User: How can a small binder hold on to a mostly helical surface where hydrophobic patches lie among charged side chains and loops with exposed backbone? The target is a tetratricopeptide repeat protein from Sneathia, possibly just one domain of it.

Target: MNKKIAIITIFTTFLSFAGPKADLEKALNLLDNGKVVEAFTILKNSKNVEGEEEAFERINYMLGTRADITPEQKEMYLKKASSDPKSKGQYAVLANELLAKEAKSPKEKLVYLNLLRDRLGDDLDIFADLAFNYYKERDIENYSKIIKEAESKKAEFRDQFYYVLGKEFLEQNEENQGIAMLNKAAVSDFNNIKAQVCLVFAKFYLLHKDVETAKMYLITSEAFTPNDADLISTIARIYSEDIKDTKKAIKEYEKALNIEKDNIEYIKALLLESIAAKDVERINKYSEILKKAQGNYGVAQFLYMEHKYDEAIKYANKSLEEGTKEADVLLTVIYMANHKLDLAEQHAKEALKNNLLIAKELLKEIEKMK

Starting binder, 77 residues: MRRRRRLSRSELYRKIREVKRFLRRLGFRVVGFIALPFDLPDYPSSDVILFIVFSKDGQYLFLFDPDDGTYRWRELE

Backbone model:
């Protein structure tokens, strides 16, 4: 009676005694139809069944990513999802990756990384991660072996490997190894790799307070790939955030936008840089483009994420007037961030009235903040 | 071992789009989203992005850590 179809209820009850394969097939169908709770009711004791390996893997990965489980339960479910060491299924791979990322020791991490290599073969990021972790474990023999194996690959893979590993070494404060690997990538025949290496060197010299050397690398990077809008926008962000040169940042973002004229991310960046520069003409230009592209709700969310609370409230209220009920949830979090808890509570109650259940959680958090 | 660097703005927004696509592959319909700039009691990161997702049987919460791309999720009641 409380189910949707009485005839199917009778048939479903009979099928629920059919065993593990039928349970997995039913649960997978429920998940594909967005009936998550019902699927998980079936799945809490799921077993791996021949012919349903992806269902078993998917289900255990979803259980292993729940917010309300212990670390021990998480590890158990992820090990179940990745229990076939030869499976190339996306959920077995995702579970293996997560076990590697969250491994309790470097040796355990290397076990999971080698399993990933067995599944995926000559994956660039896996090679770099193996090399880095063998280096950190002082396993010189396996480190040298991974390096030689990567160097035997095609030139583009080899040079990308030098770049990825060198970047990771620098990020982990292994300066000598990082520079050595990046220098090998820097002589690549591939301009996109050389440009990326230059960006890493620019960030390295900025970290060491050598702004002039960093600027030289930014210029050199752009020269290698002058029509790569994404790279140019990264250069613009470095000028803005690390060098604090707003005028140069605007110039570079406008180059990127000219290459990709409808890229809303460059318009967002240009709006923020224009505000910082107090450039009224650019502020008006880019704010109008953004509003036309994403509406008042999209502008409000962007401004909130950028800590422009008063401006975000303006656009969120306009979005509510247009009928976007989710704007009450946005206003709740804006007023929480701005420490106006009575207003936050008011909007959370309105969101709850409109069946936005996250508002219950937000109301609890607002009470704790008082 | 540790650590992770803070994502650039463009990397963050690209990750948000990827998360929406990934949630749909898990069988969810993504409708709402918020970035929380404050700590949640049961989460170790202060830069968690909260996704509100709808399914045929309810509303769900996804807690996305933008620094390492990990997710946690549960139903909302």
């Amino acid at each position: 009676m409380n189910k949707k179809i009485a005839i199917i209820t009778i048939f479903t009850t009979f099928l629920s005694f059919a065993g593990p394969k039928a349970d997995l097939e039913k649960a997978l169908n429920l998940l594909d139809n967005g009936k998550v709770v019902e699927a998980f009711t079936i799945l809490k004791n799921s077993k791996n069944v021949e012919g349903e390996e992806e269902a078993f893997e998917r289900i255990n990965y979803m259980l292993g990513t729940r917010a309300d489980i212990t670390p021990e339960q998480k590890e158990m479910y992820l090990k179940k999802a990745s229990s076939d060491p030869k499976s190339k299924g996306q959920y077995a791979v995702l579970a293996n990756e997560l076990l590697a990322k969250e491994a309790k020791s470097p040796k355990e991490k290397l076990v999971y990384l080698n399993l990933l290599r067995d599944r995926l073969g000559d994956d660039l990021d896996i090679f770099a991660d193996l090399a880095f972790n063998y280096y950190k474990e002082r396993d010189i023999e396996n480190y040298s072996k991974i390096i030689k194996e990567a160097e035997s690959k095609k030139a583009e893979f080899r040079d990308q490997f030098y770049y990825v590993l060198g970047k990771e070494f620098l990020e982990q404060n292994e300066e000598n190894q990082g520079i050595a690997m990046l220098n090998k990538a820097a002589v690549s025949d591939f301009n996109n790799i050389k440009a990326q290496v230059c960006l890493v060197f620019a960030k390295f010299y900025l970290l060491h307070k050598d702004v002039e050397t960093a600027k030289m690398y930014l210029i050199t990077s752009e020269a290698f790939t002058p029509n790569d809008a994404d790279l140019i926008s990264t250069i613009a962000r470095i000028y803005s955030e690390d060098i604090k040169d707003t005028k140069k940042a605007i110039k570079e973002y406008e180059k990127a936008l000219n290459i990709e004229k409808d890229n809303i991310e460059y318009i967002k960046a240009l709006l923020l840089e224009s505000i910082a520069a107090k450039d009224v003409e650019r502020i008006n230009k880019y704010s109008e483009i953004l509003k036309k592209a994403q509406g008042n709700y999209g502008v409000a969310q962007f401004l909130y994420m950028e800590h422009k609370y008063d401006e975000a409230i303006k656009y969120a209220n306009k979005s509510l007037e247009e009928g976007t009920k989710e704007a009450d949830v946005l206003l709740t979090v804006i007023y929480m961030a701005n420490h106006k808890l009575d207003l936050a509570e008011q909007h959370a109650k309105e969101a709850l009235k409109n069946n936005l259940l996250i508002a219950k959680e937000l109301l609890k958090e607002i009470e704790k903040m008082k | 071992m540790r650590r992770r660097r803070r994502l650039s703005r463009s990397e963050l927004y690209r990750k948000i789009r990827e998360v929406k696509r990934f949630l749909r592959r898990l069988g969810f319909r993504v409708v709402g989203f918020i970035a929380l700039p404050f700590d949640l009691p049961d989460y170790p990161s202060s830069d968690v992005i909260l996704f509100i997702v709808f399914s045929k049987d309810g509303q769900y919460l996804f807690l996305f850590d933008p620094d390492d791309g990990t997710y946690r999720w549960r139903e909302l009641e």

Advisor: It has to cover the greasy patches while giving partners to the polar groups it buries. This binder brings a helix, four strands and their loops to the task. All structures and outcomes here are computed predictions, with nothing measured. Each mutant is compared with the parent, the best design so far.

User: What do R9→V and W73→Y do together?

Advisor: Predicted affinity falls. In the parent, helix residue R9 forms salt bridges with target E241 and E306, which valine cannot do. W73, on the fourth strand, lies against target V36, F40, M62, T65 and R66. The mutant has no reliable pose, and either substitution could be responsible.

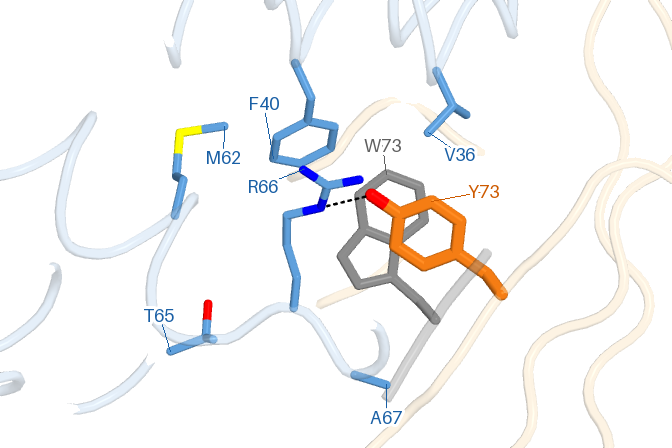
W73→Y near target F40, M62 and T65, with the old side chain gray, the new one orange and target residues blue, as in every close-up. Here and below, any dashes link polar atoms that lie close in one sampled model; some don't hold up in repeat predictions, and the text doesn't count them.

User: And D57→E with Q59→L?

Advisor: Predicted binding is much weaker. Loop residue D57 hydrogen-bonds to the target backbone at V36 and V37, and Q59, on the third strand, does so at N355 and L357. Glutamate lengthens one side chain and leucine strips the other of its polar group. Either might disrupt those bonds, but the model cannot place the mutant with confidence.

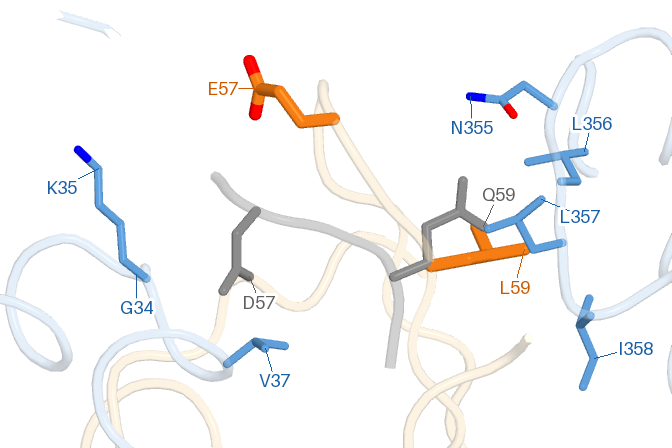
D57→E and Q59→L, laid onto the parent's pose, near target K35, V37, N355 and L357.

User: What about S55→L with W73→Y?

Advisor: Predicted affinity is about the same. On the second strand, L55 still touches target G34 but loses serine's hydrogen bond to its backbone. Y73 only grazes target V36, F40 and R66, and the pose shifts. The contacts don't explain why this costs so little, but tryptophan seems replaceable in this pairing. The starting design remains the parent.

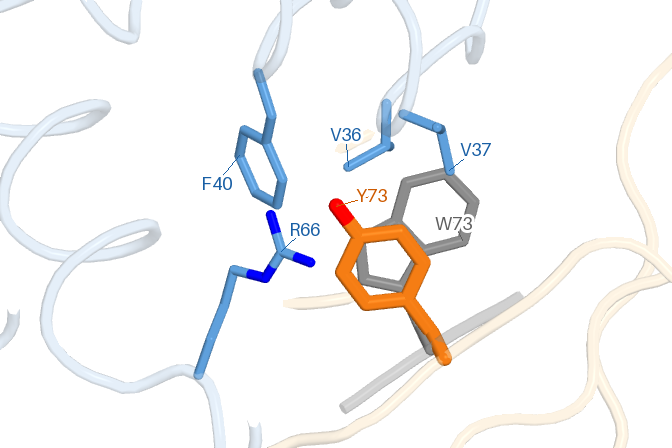
W73→Y near target V36, F40 and R66, with the parent laid onto the new pose.

User: What happens with I52→Q?

Advisor: It is expected to help. On the second strand, isoleucine rests against target I358, whereas glutamine hydrogen-bonds to target Y297. The longer side chain may reach a partner that isoleucine cannot, outweighing losses elsewhere such as binder R5's salt bridge with target E171. This mutant becomes the parent.

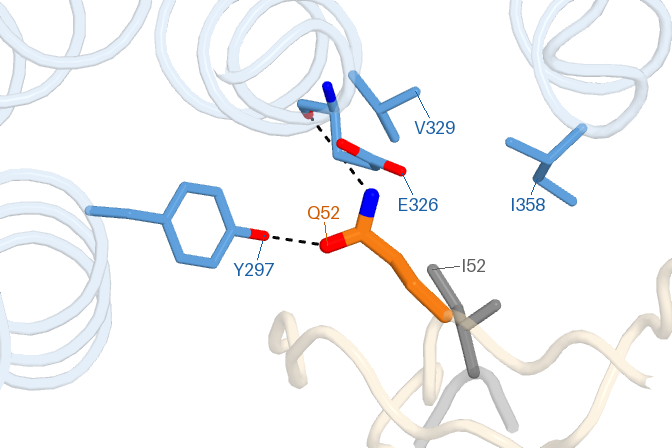
I52→Q among target Y297, E326, V329 and I358.

User: How does R9→T with F33→W fare?

Advisor: It is less likely to bind, by the model. T9 hydrogen-bonds to target E306 but gives up arginine's salt bridge with target E241. On the first strand, W33 keeps phenylalanine's backbone hydrogen bond to target Q301 and its packing there and on target M305, and adds a hydrogen bond to Q301. The lost charge or the larger ring could be at fault.

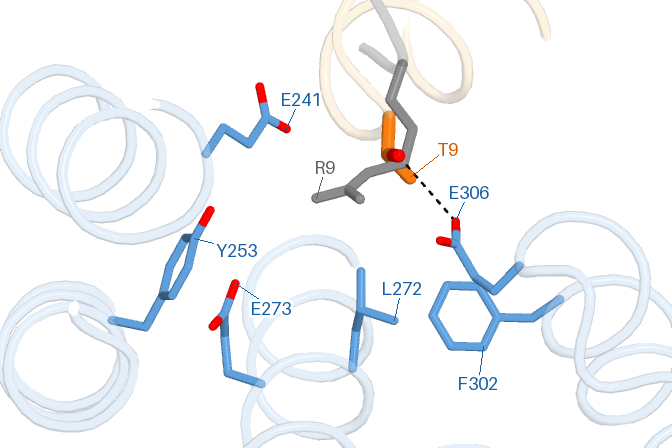
R9→T near target E241, L272 and E306.

User: And L50→I?

Advisor: Predicted binding is essentially unchanged. L50, on the second strand, leans on target I358, while isoleucine finds no lasting contact. The pose shifts and binder L61 packs against I358 instead, which may compensate. The parent keeps leucine.

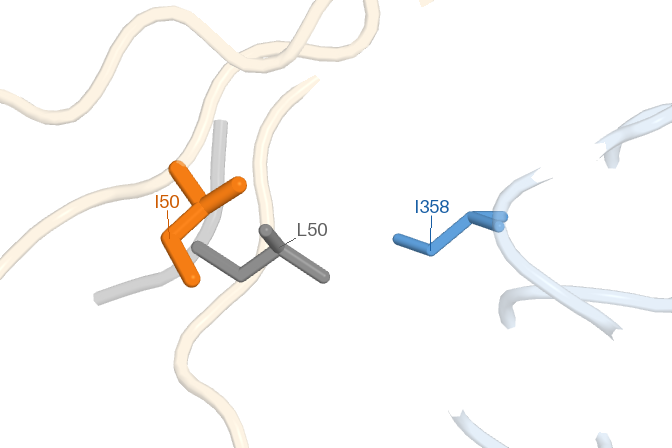
L50→I beside target I358.

User: What do F28→R and L61→I give?

Advisor: Predicted affinity falls sharply. Loop residue F28 packs against target V36, but arginine merely brushes target N33 and G34. On the third strand, I61 sits closer to target I358 than leucine does, while binder Q52 loses its bond to target Y297. Swapping a hydrophobic ring for a charge is a plausible cause, though neither substitution is tested alone.

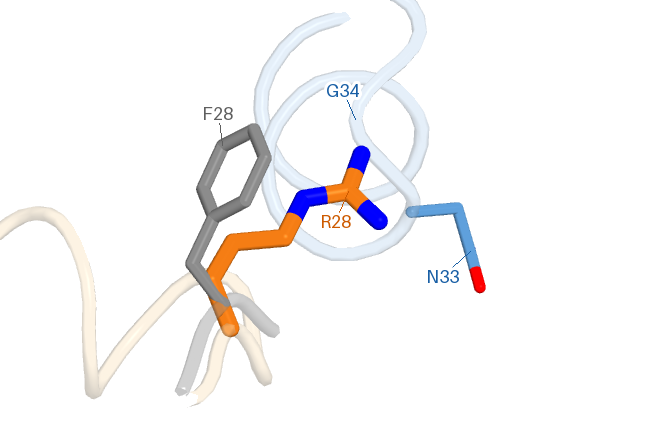
F28→R near target N33 and G34, with the parent laid onto the new pose.

User: What about F54→R?

Advisor: It is expected to hurt badly. F54, on the second strand, lies against target E326 and L356. Arginine could in principle pair with that glutamate, yet no dependable pose emerges. The ring's flat, nonpolar face probably matters more than a possible salt bridge.

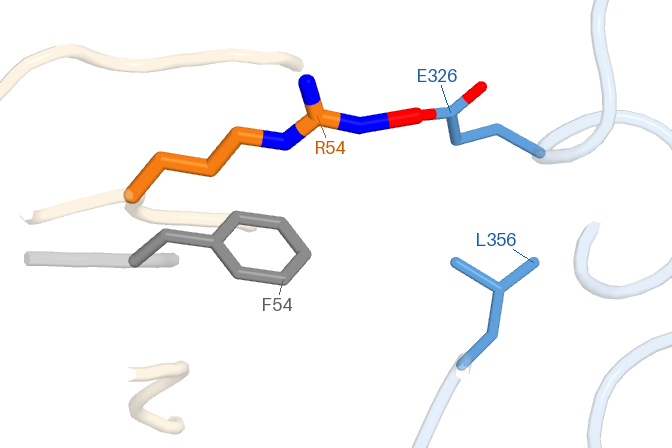
F54→R beside target E326 and L356.

User: And F33→S together with Q59→Y?

Advisor: The model makes this mutant far less likely to bind. Serine removes the ring covering target Q301 and M305, and tyrosine puts a bulky group where glutamine bonds to the backbone of target N355 and L357. With the pose uncertain, their effects cannot be separated.

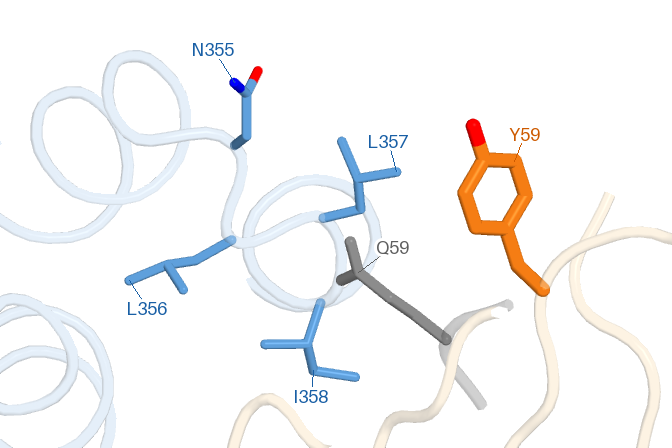
Q59→Y near target N355, L356 and L357.

User: What if F33→W is paired with Q59→N?

Advisor: Predicted binding weakens greatly. Tryptophan enlarges the ring beside target Q301 and M305, and asparagine shortens the side chain reaching target N355 and L357. No trustworthy pose results. The earlier W33 mutant keeps its pose, which casts suspicion on N59.

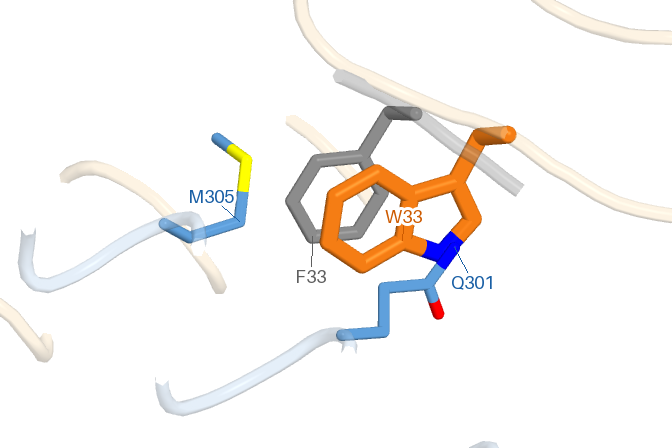
F33→W beside target Q301 and M305.

User: How does F54→E do?

Advisor: Predicted affinity drops steeply. Glutamate removes the ring from target L356 and would bring a negative charge near target E326, and the model settles on no pose. Since both charges fare poorly here, lost hydrophobic packing is a likelier shared cause than repulsion.

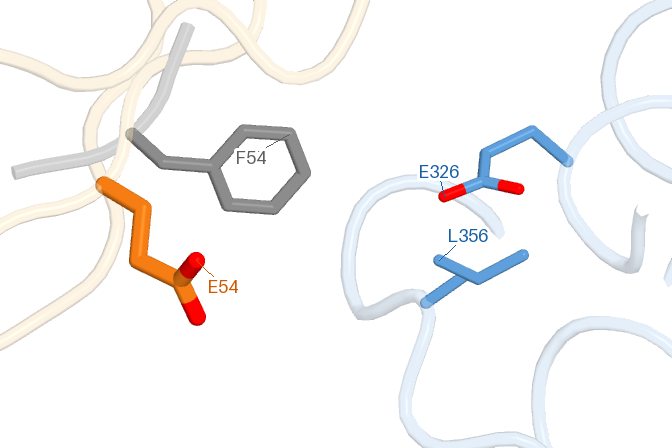
F54→E beside target E326 and L356.

User: What about Q52→F?

Advisor: It is expected to make little difference. Phenylalanine trades the hydrogen bond to target Y297 for packing against target V329 and I358. That bond is therefore apparently dispensable if a larger hydrophobic side chain fills the space. The parent keeps Q52.

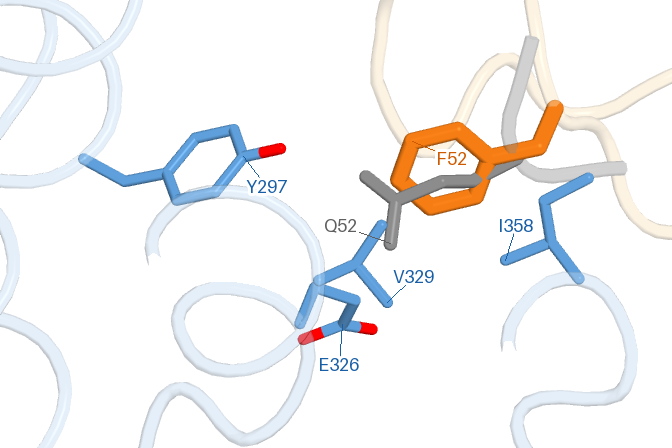
Q52→F among target Y297, V329 and I358.

User: And Q59→N alone?

Advisor: Predicted binding is far weaker. Asparagine keeps the amide but is one methylene shorter, probably too short to reach the backbone of target N355 and L357, although there is no reliable pose to confirm it. This substitution could by itself account for the large drop when paired with F33→W.

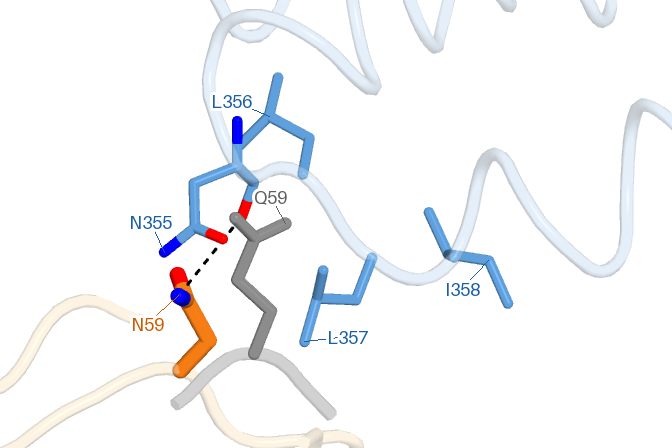
Q59→N near target N355, L356 and L357.

User: What do F22→L and Y60→F do?

Advisor: Predicted affinity rises greatly. In the helix, F22 hardly touches target T65, whereas leucine packs against target L94. On the third strand, Y60 contacts target V37, and phenylalanine covers target V36 as well. Nearby, binder S55 loses its bond to target G34, while binder D57 regains one to the backbone of target V36. A closer hydrophobic fit may explain the gain, but neither substitution can take sole credit. Both are carried into the new parent.

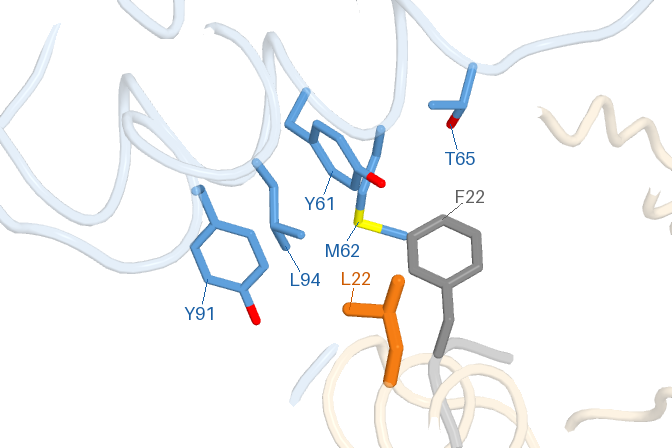
F22→L near target Y61, T65, Y91 and L94.

User: And F33→W on this parent?

Advisor: It is expected to hurt. Tryptophan keeps the backbone hydrogen bond to target Q301 and the packing on target M305, and also packs against Q301, so the contacts don't explain the loss. It may have contributed to the earlier decline with R9→T, which leaves threonine's effect unknown.

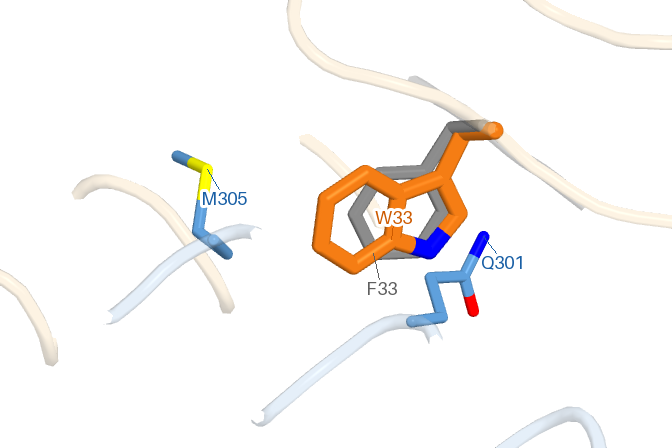
F33→W beside target Q301 and M305.

User: Which design comes out best, and what does this target want?

Advisor: The best carries F22→L, I52→Q and Y60→F. It has a confidently modelled interface and far stronger predicted binding than the start.

Final binder: MRRRRRLSRSELYRKIREVKRLLRRLGFRVVGFIALPFDLPDYPSSDVILFQVFSKDGQFLFLFDPDDGTYRWRELE

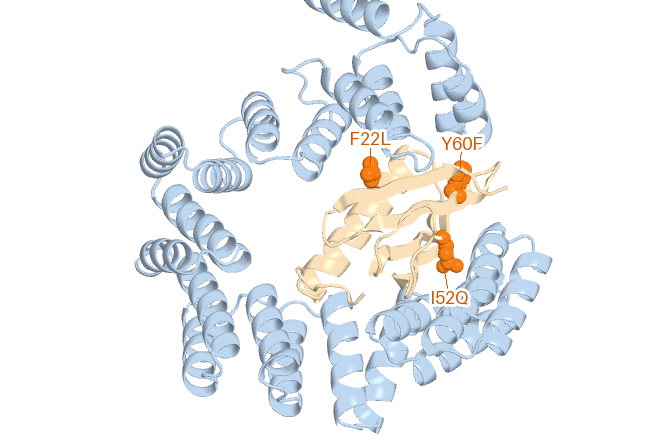
The final complex, with the target pale blue, the binder pale orange and the side chains that differ from the start as orange spheres.

The predictions most clearly favor glutamine at binder position 59, long enough to bond to the target backbone at N355 and L357, and a hydrophobic ring at 54, against target L356. They also favor leucine at 22, against target L94, together with phenylalanine at 60, over target V36 and V37. Position 52 does about equally well with glutamine reaching target Y297 or phenylalanine covering target V329 and I358. At 33, phenylalanine is preferred to tryptophan.

Binder R9 facing target E241 and E306, F28 on target V36, and D57 against the target backbone look worth keeping, though each is changed only in a pair. Binder W73 makes broad contacts around target M62 and T65, yet tyrosine is tolerated there alongside L55. Above all, the predictions argue against charging position 54 or shortening the amide at 59.